Target, a Sigma 54 modulation/S30EA-like ribosomal protein from Actinocorallia (possibly one domain of it): MGPVTVHPGNRITPAMAAHAEARVAELLDGLGEPVLDATVRLSVLPDRGLPRPARARVSVRLRGRRVRAHAQAASPHGAVELMRARLAERLLRLG

Starting antibody Fv: VH: QVQLQQSGAELMKPGASVKISCKATGYSFFQYTIAWVKQRPGHGLEWIGEIDLSNGKENYNEKFKGKATFTADTSSNTAYMQLSSLTSEDSAVYYCARALFLAKAFIYWGQGTTLTVSS VL: DIQMTQTTSSLSASLGDRVTISCRASQDLGDELNWYQQKPDGTVKLLIYYASGLYSGVPSRFSGSGSGTDYSLTISNLEQEDIATYFCQQNYDGRYTFGGGTKLEIK

Backbone model:
């Protein structure tokens, strides 16, 4: 099992979970330091007129520190991409 | 940038053994799966097997059991594949590749190692 | 044993064309199918994972489609750099079985 664990929630397809794994693993492979673990949580809230019902959260554990990011979007794909962008920004500040 | 760097071309005689290396640069891969793939002209790509560097678990294509053996040296970020009892049918280009768990896809490939077995 | 079939072994097309490469599995893959590009120099890259997921850095003119036993890779607006051999690959059963490949040439 790789260091990226994805927890798909409500209305998240297996394909979307695999996408999240790939996008986060790609980012973490570029860090140049060990990643101890990373956890991604995805879900879509029941639609009651919500404009951004899809949610993505990530927590990355590095040696001696933890970096988190999250995003909401209209779709799971959009939430993953925005979450990844925010994670990249926060990883840059630490490195 | 992540790269998998393989050892150079080998010219071998039948009956010998050879060990091909695959070194990761740009990250540590001792926590990942490294797959090995054979390509002969006219036979396409064949998955040989894989080794999970986090726990040492090996998984072989039945066709290559007894032919291929995987090892790794995590201190040097290098995976190895040994091919034994070489024949002309072992002449091929051999690739190593990193696999993702959920996507089950090879996201990084080595440059390939050409093995020629001739008498 | 899951068999992967690419019935077209080579294909010629013109710059700017839309090209579709087919891949058929001997059983339902649940979209666990990937596409790879192998350039003439031997360089291999992932294009598509999980039937339709576009890998990072791959031009948007590439797309994957299909389900069950029938899958396709489509290249729109063909460019010179797309000269390559394209392989499908399943991993439904924990084995990585490849199709025979489709060599794409530009007229």
């Amino acid at each position: 099992m790789g260091p990226v664990t994805v927890h798909p929630g409500n209305r998240i397809t297996p394909a979307m979970a695999a996408h999240a794994e790939a996008r986060v693993a790609e980012l973490l492979d570029g860090l140049g330091e060990p990643v101890l673990d990373a956890t991604v949580r995805l879900s879509v809230l029941p639609d009651r007129g919500l404009p951004r019902p899809a949610r993505a959260r990530v927590s990355v554990r590095l040696r001696g520190r933890r970096v988190r990011a999250h995003a909401q979007a209209a779709s799971p794909h959009g939430a993953v991409e925005l979450m990844r962008a925010r994670l990249a920004e926060r990883l840059l500040r630490l490195g | 940038q992540v790269q998998l760097q393989q050892s150079g071309a080998e010219l071998m005689k039948p009956g010998a053994s050879v060990k091909i290396s695959c070194k990761a640069t740009g990250y540590s891969f001792f926590q990942y799966t490294i797959a090995w793939v054979k390509q002969r002209p006219g036979h396409g790509l064949e998955w040989i097997g894989e080794i999970d560097l986090s726990n040492g678990k090996e998984n072989y294509n039945e066709k290559f059991k007894g032919k291929a053996t995987f090892t790794a040296d995590t201190s040097s970020n290098t995976a190895y594949m040994q091919l034994s009892s070489l024949t002309s049918e072992d002449s091929a280009v051999y690739y190593c590749a990193r696999a993702l768990f959920l996507a089950k896809a090879f996201i990084y490939w080595g440059q390939g190692t050409t093995l020629t077995v001739s008498s | 044993d899951i068999q992967m079939t690419q019935t077209t072994s080579s294909l010629s097309a013109s710059l700017g064309d839309r090209v579709t490469i087919s891949c058929r599995a001997s059983q339902d893959l649940g979209d666990e199918l990937n596409w790879y590009q192998q350039k003439p120099d031997g360089t291999v890259k992932l294009l598509i994972y999980y039937a339709s997921g576009l890998y990072s850095g791959v031009p948007s003119r590439f797309s994957g489609s299909g389900s069950g036993t029938d899958y396709s890779l489509t290249i729109s607006n063909l460019e010179q750099e797309d000269i390559a051999t394209y392989f499908c690959q399943q991993n439904y059963d924990g084995r990585y079985t490849f199709g025979g490949g489709t060599k794409l040439e530009i007229k």

The site follows the target's helical stretch from Pro14 to Asp29, with the N-terminal segment and the loop after the helix alongside. Numbering is sequential along each chain. Antibody residues carry VH or VL, and the others are the target's. All structures and binding effects here are computed, and none is measured. The starting Fv is the first baseline.

## Step 1: CDR-L2

VL Tyr50 rests on Pro14 and Ala15, and VL Ser56 hydrogen-bonds to Arg23 and Glu26. What does VL p.Tyr50Phe/p.Ser56Asn do?

The design ranks lower. No reliable pose emerges, so the cause is unclear.

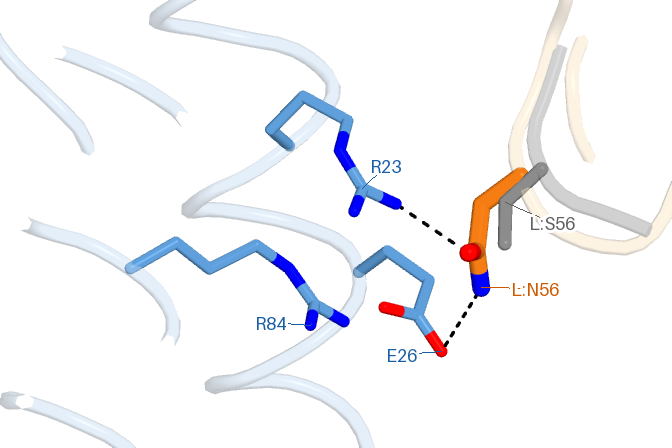
VL p.Ser56Asn near Arg23 and Glu26, with the old side chain gray, the new one orange and the target blue. These views use one predicted model apiece and draw its polar contacts as dashes; some don't hold up in repeat predictions, and the text doesn't count them.

## Step 2: The CDR-H3 tip

VH Phe101 touches Met1, VH Leu102 sits against Val6, Ala17, Ala18 and Glu21, and both backbones hydrogen-bond to Glu21. How does VH p.Phe101Asn/p.Leu102Asn fare?

The modelled interaction gets much weaker. The pose is uncertain, but a polar amide may be a poor fit for leucine's largely nonpolar patch.

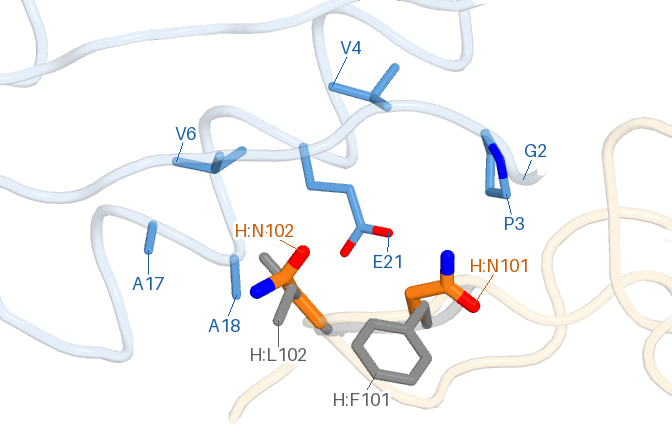
VH p.Phe101Asn/p.Leu102Asn near Pro3, Val6, Ala18 and Glu21.

## Step 3: Two hydroxyls

VH Tyr32 touches Pro3 and hydrogen-bonds to Asp29, while VL Ser56 bonds to Arg23 and Glu26. What follows from VH p.Tyr32Phe/VL p.Ser56Gly?

The ranking hardly moves, and the baseline stays. VH Phe32 has no lasting contact, and VL Gly56 bonds to Glu26 through its backbone. Neither hydroxyl seems essential.

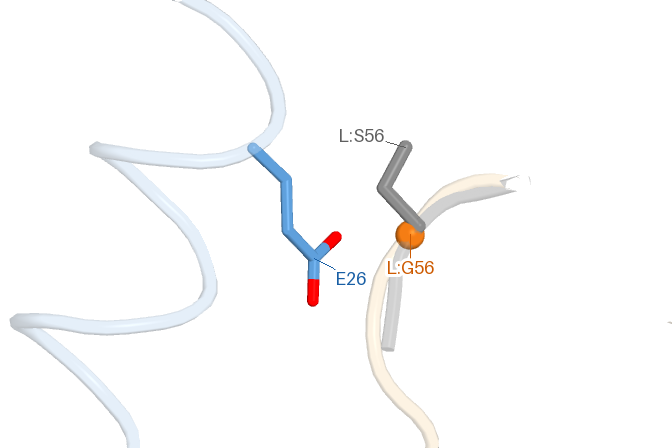
VL p.Ser56Gly near Glu26, with the old binder laid onto the new pose.

## Step 4: Along the helix

VH Leu100 lies on Glu21 and Ala22, and VL Ser56 meets Arg23 and Glu26. How does the target take VH p.Leu100Arg/VL p.Ser56Met?

This pair ranks far lower and has no trustworthy pose. Arginine could in principle pair with nearby acids, but either long side chain may crowd the helix.

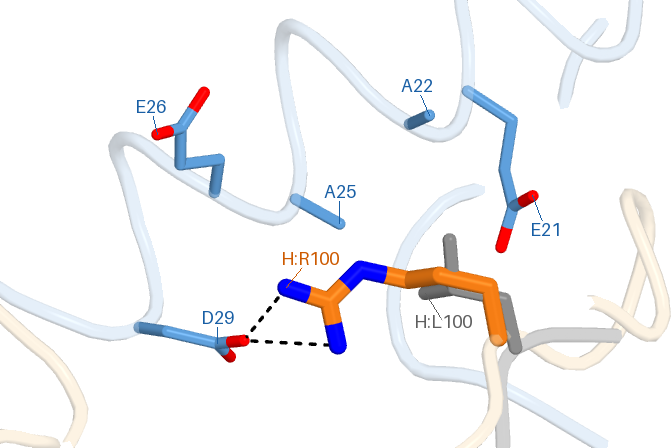
VH p.Leu100Arg near Glu21, Ala22 and Glu26.

## Step 5: Opposite edges

VH Gln31 grazes Met1, Gly2, Pro3 and Val35, and VL Gly53 has no steady contact. What comes of VH p.Gln31Phe/VL p.Gly53Leu?

The modelled interaction gets much stronger, making this the baseline. VL Leu53 now rests on Ala15, while VH Phe31 only brushes Met1 to Pro3. Added nonpolar contact is a plausible reason, though the edits' shares cannot be separated.

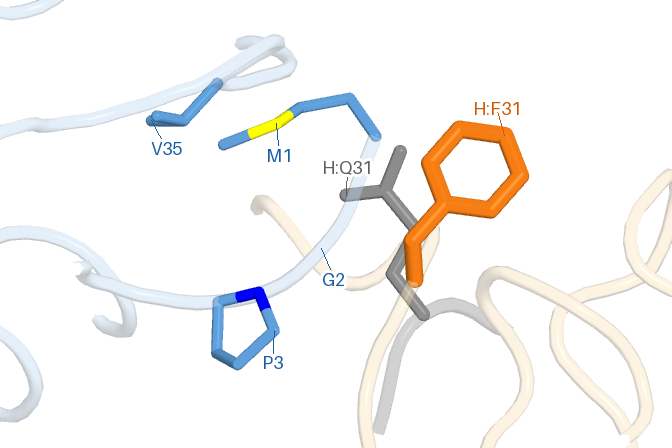
VH p.Gln31Phe near Met1, Gly2, Pro3 and Val35.

## Step 6: Aromatic rings

VH Leu102 covers the patch around Ala17 and Ala18. VL Tyr49 lies on His19 and Ala22, hydrogen-bonding to the histidine. Where does VH p.Leu102Trp/VL p.Tyr49Phe land?

It ranks below the baseline. VH Trp102 adds Pro8, Pro14 and a bond to the Val6 backbone, while VL Phe49 adds Ala18 but cannot bond to His19. That lost bond, or tryptophan's bulk, may outweigh the extra contact.

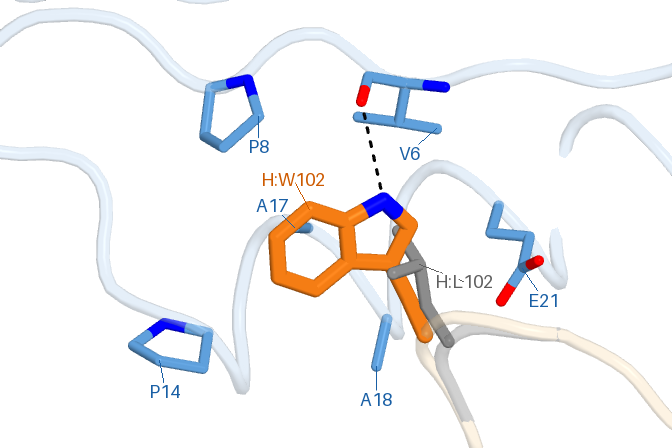
VH p.Leu102Trp among Val6, Pro8, Pro14 and Glu21.

## Step 7: Two asparagines

VH Gly26 has no steady contact, and VH Phe101 now offers only its backbone bond to Glu21. What about VH p.Gly26Asn/p.Phe101Asn?

The design ranks higher and becomes the baseline. VH Asn101 keeps the bond and VH Asn26 skims Asp29, which hardly explains the gain. The tolerance of VH Asn101 does point to VH Asn102 as the likelier problem in step 2.

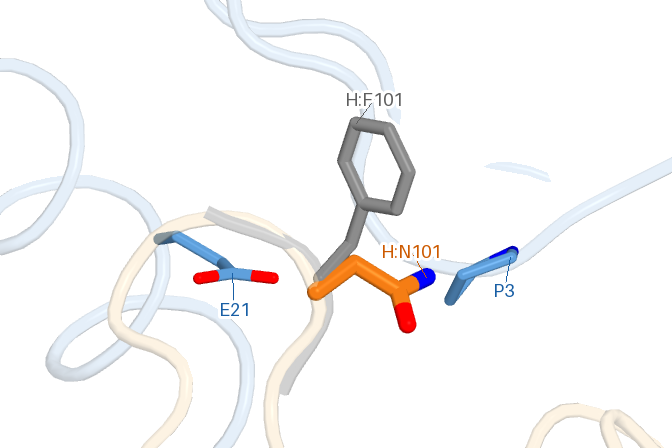
VH p.Phe101Asn near Pro3 and Glu21.

## Step 8: Proline and histidine

VH Leu53 makes no steady contact, while VL Tyr50 now spans Pro14, Ala15 and Ala18. What is the effect of VH p.Leu53Pro/VL p.Tyr50His?

The modelled interaction weakens. VL His50 no longer reaches Ala18, and VH Pro53 stays off the target. The smaller ring may cover the helix less well, or proline may distort CDR-H2.

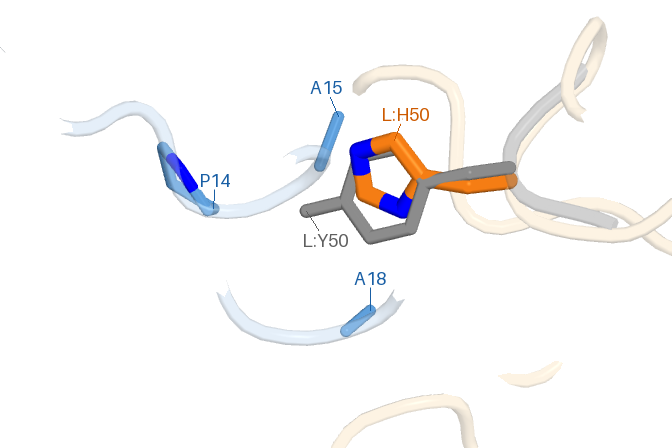
VL p.Tyr50His near Pro14, Ala15 and Ala18.

## Step 9: Proline and threonine

VH Leu53 stays clear of the target, whereas VH Leu102 reaches from the helix to Val6. How does VH p.Leu53Pro/p.Leu102Thr compare?

It ranks lower. VH Thr102 holds the helix but misses Val6, and VL Tyr50 loses Ala18, although VH Asn26 gains a bond to the Asp29 backbone. Threonine may be too short, but the proline shared with step 8 is also a suspect.

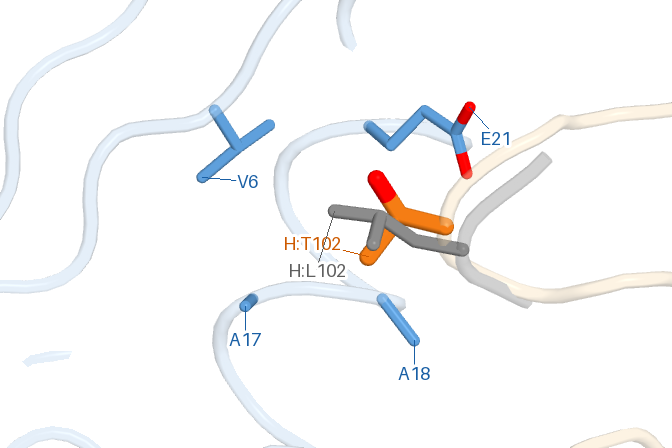
VH p.Leu102Thr near Val6, Ala17, Ala18 and Glu21.

## Step 10: Around Ala18

VH Ala103 and VL Tyr50 both touch Ala18, and the VH Ala103 backbone bonds to Glu21. What happens with VH p.Ala103Asn/VL p.Tyr50His?

The modelled interaction is much weaker, with no dependable pose. VL His50 accompanied a milder drop in step 8, which suggests asparagine is too large or polar for alanine's place.

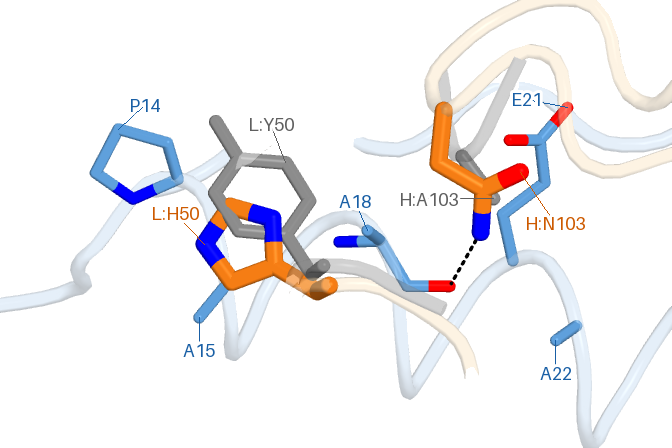
VH p.Ala103Asn/VL p.Tyr50His near Pro14, Ala18 and Glu21.

## Step 11: Charges in CDR-L2

VL Tyr50 covers the start of the helix, and VL Tyr55 grazes Glu26. What does VL p.Tyr50Arg/p.Tyr55Glu bring?

The ranking falls sharply, and the pose is unresolved. Arginine may suit the nonpolar Pro14 and Ala15 poorly, and the new glutamate could repel Glu26.

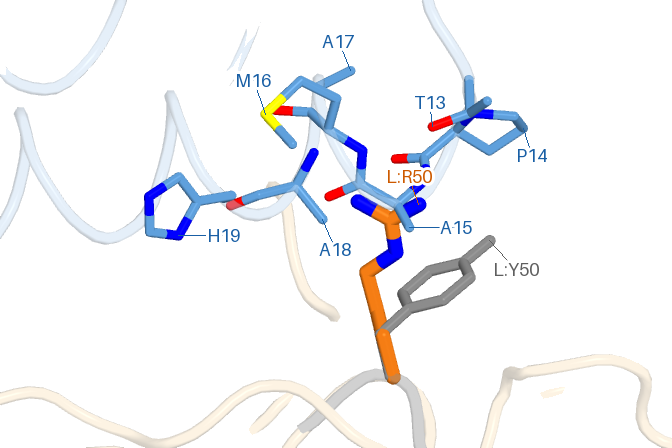
VL p.Tyr50Arg near Pro14, Ala15 and Ala18, laid onto the earlier design's pose.

## Step 12: CDR-H1 and CDR-H3

VH Ser28 lightly touches Leu28, Asp29 and Val35, and VH Leu102 fills the patch beside Val6. How does VH p.Ser28Ile/p.Leu102Asn do?

It ranks far lower. VH Asn102 retains only Glu21, and VH Ile28 just brushes Pro34. VH Tyr27 also loses Glu33 and Pro34, and VH Phe31 loses Pro3. As in step 2, giving up leucine's nonpolar packing is a likely cause.

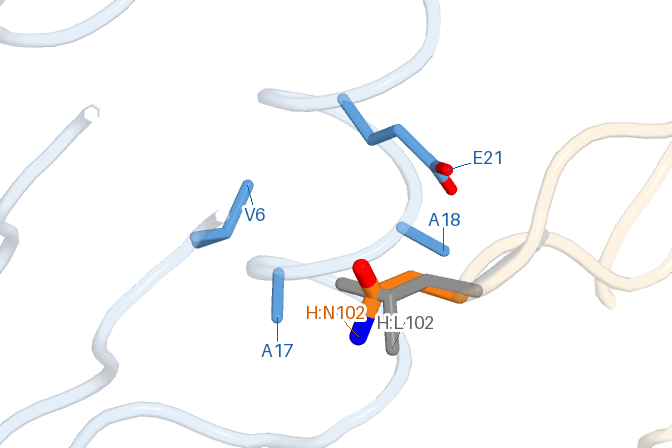
VH p.Leu102Asn near Val6, Ala17, Ala18 and Glu21.

## Step 13: The CDR-H3 base

VH Arg98 forms a salt bridge with Asp29, and VH Leu100 lies on Glu21 and Ala22. What is the result of VH p.Arg98Leu/p.Leu100Tyr?

The modelled interaction becomes far weaker, and no pose is convincing. Leucine cannot form the salt bridge and tyrosine may crowd the helix, so either edit could be responsible.

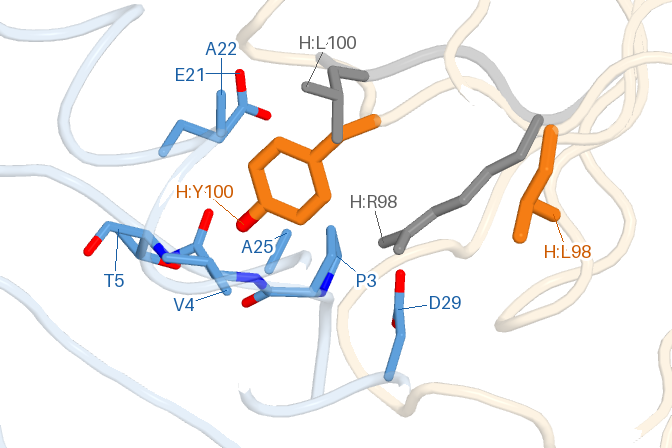
VH p.Arg98Leu/p.Leu100Tyr near Glu21, Ala22 and Asp29, laid onto the earlier design's pose.

## Step 14: Loop and helix

VH Tyr27 rests on Gly32, Glu33 and Pro34, and VH Leu100 on Glu21 and Ala22. How does VH p.Tyr27His/p.Leu100Asp turn out?

It ranks far below the baseline, without a reliable pose. Aspartate would put like charges together at Glu21, and histidine may cover less of the loop.

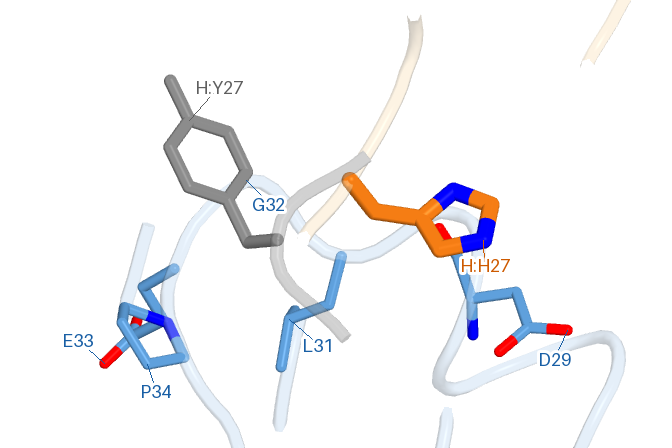
VH p.Tyr27His near Gly32, Glu33 and Pro34, laid onto the earlier design's pose.

## Step 15: Arginine and tyrosine

VH Tyr32 now leans on Asp29, and VH Leu102 bridges Val6 and the helix. What does VH p.Tyr32Arg/p.Leu102Tyr change?

The rank is about level, so the baseline holds. VH Tyr102 trades Val6 for Pro14, and VH Arg32 moves to Pro3. VH Phe31 loses Gly2 and Pro3, and VH Tyr27 loses Glu33. The new ring probably preserves enough nonpolar packing to stand in for leucine.

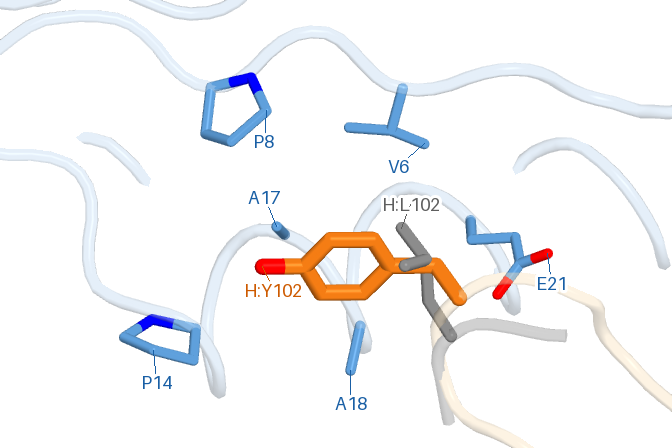
VH p.Leu102Tyr near Val6, Pro14, Ala18 and Glu21.

## Step 16: Lysine and asparagine

VH Phe31 has settled on Gly2, Pro3 and Leu36, while VH Leu102 occupies its usual patch. Where does VH p.Phe31Lys/p.Leu102Asn rank?

Far lower than the baseline. VH Lys31 touches Leu36 and bonds to its backbone but leaves Gly2 and Pro3, while VH Asn102 loses Val6 and Ala17. Reduced nonpolar contact at both places probably costs more than the bond returns.

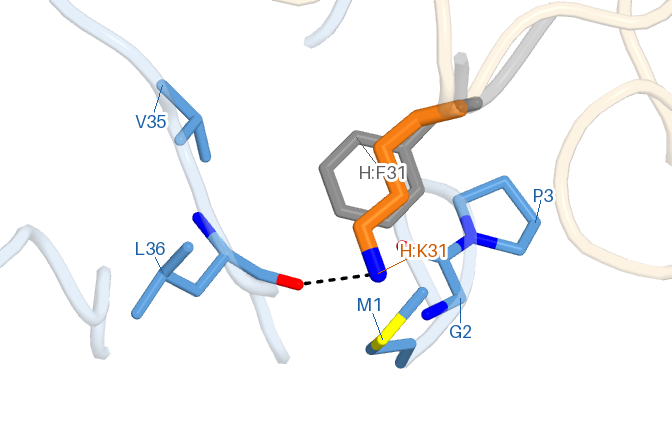
VH p.Phe31Lys near Gly2, Pro3 and Leu36.

## What the predictions favor

The best design is that of step 7, carrying VH p.Gly26Asn/p.Gln31Phe/p.Phe101Asn and VL p.Gly53Leu. It ranks far above the start, with a moderately confident predicted interface.

Its sequence: VH: QVQLQQSGAELMKPGASVKISCKATNYSFFFYTIAWVKQRPGHGLEWIGEIDLSNGKENYNEKFKGKATFTADTSSNTAYMQLSSLTSEDSAVYYCARALNLAKAFIYWGQGTTLTVSS VL: DIQMTQTTSSLSASLGDRVTISCRASQDLGDELNWYQQKPDGTVKLLIYYASLLYSGVPSRFSGSGSGTDYSLTISNLEQEDIATYFCQQNYDGRYTFGGGTKLEIK

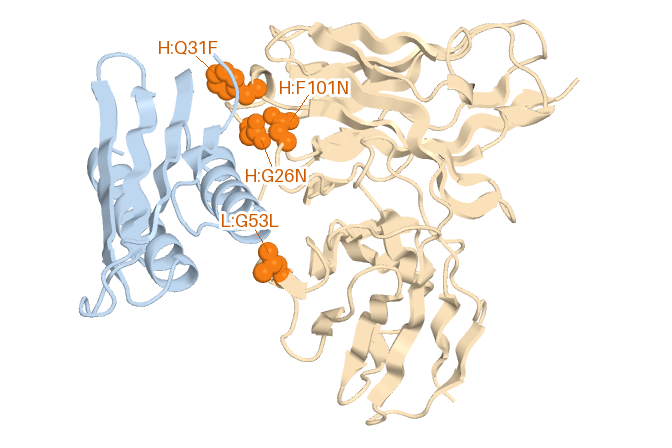
The final complex, with the target pale blue, the binder pale orange and side chains that differ from the start as orange spheres.

The predictions favor a CDR-H3 whose backbone at VH 101 to 103 bonds to Glu21, flanked by nonpolar packing. That means leucine at VH 100, a small alanine at VH 103, and leucine or perhaps tyrosine at VH 102. VH 101 needs no ring. Asp29 is met by VH Arg98 and VH Tyr108, while VH 32 appears adaptable.

Around this core, they favor VH Tyr27 and VH Phe31 on the target's loops, VL Tyr50 and VL Leu53 at the start of the helix, VL Tyr49 at His19, and a small residue at VL 56.

They disfavor short polar residues at VH 102, charge or extra bulk at VH 100, and losing the Asp29 salt bridge. Because every step changes two residues, each of these preferences remains an inference.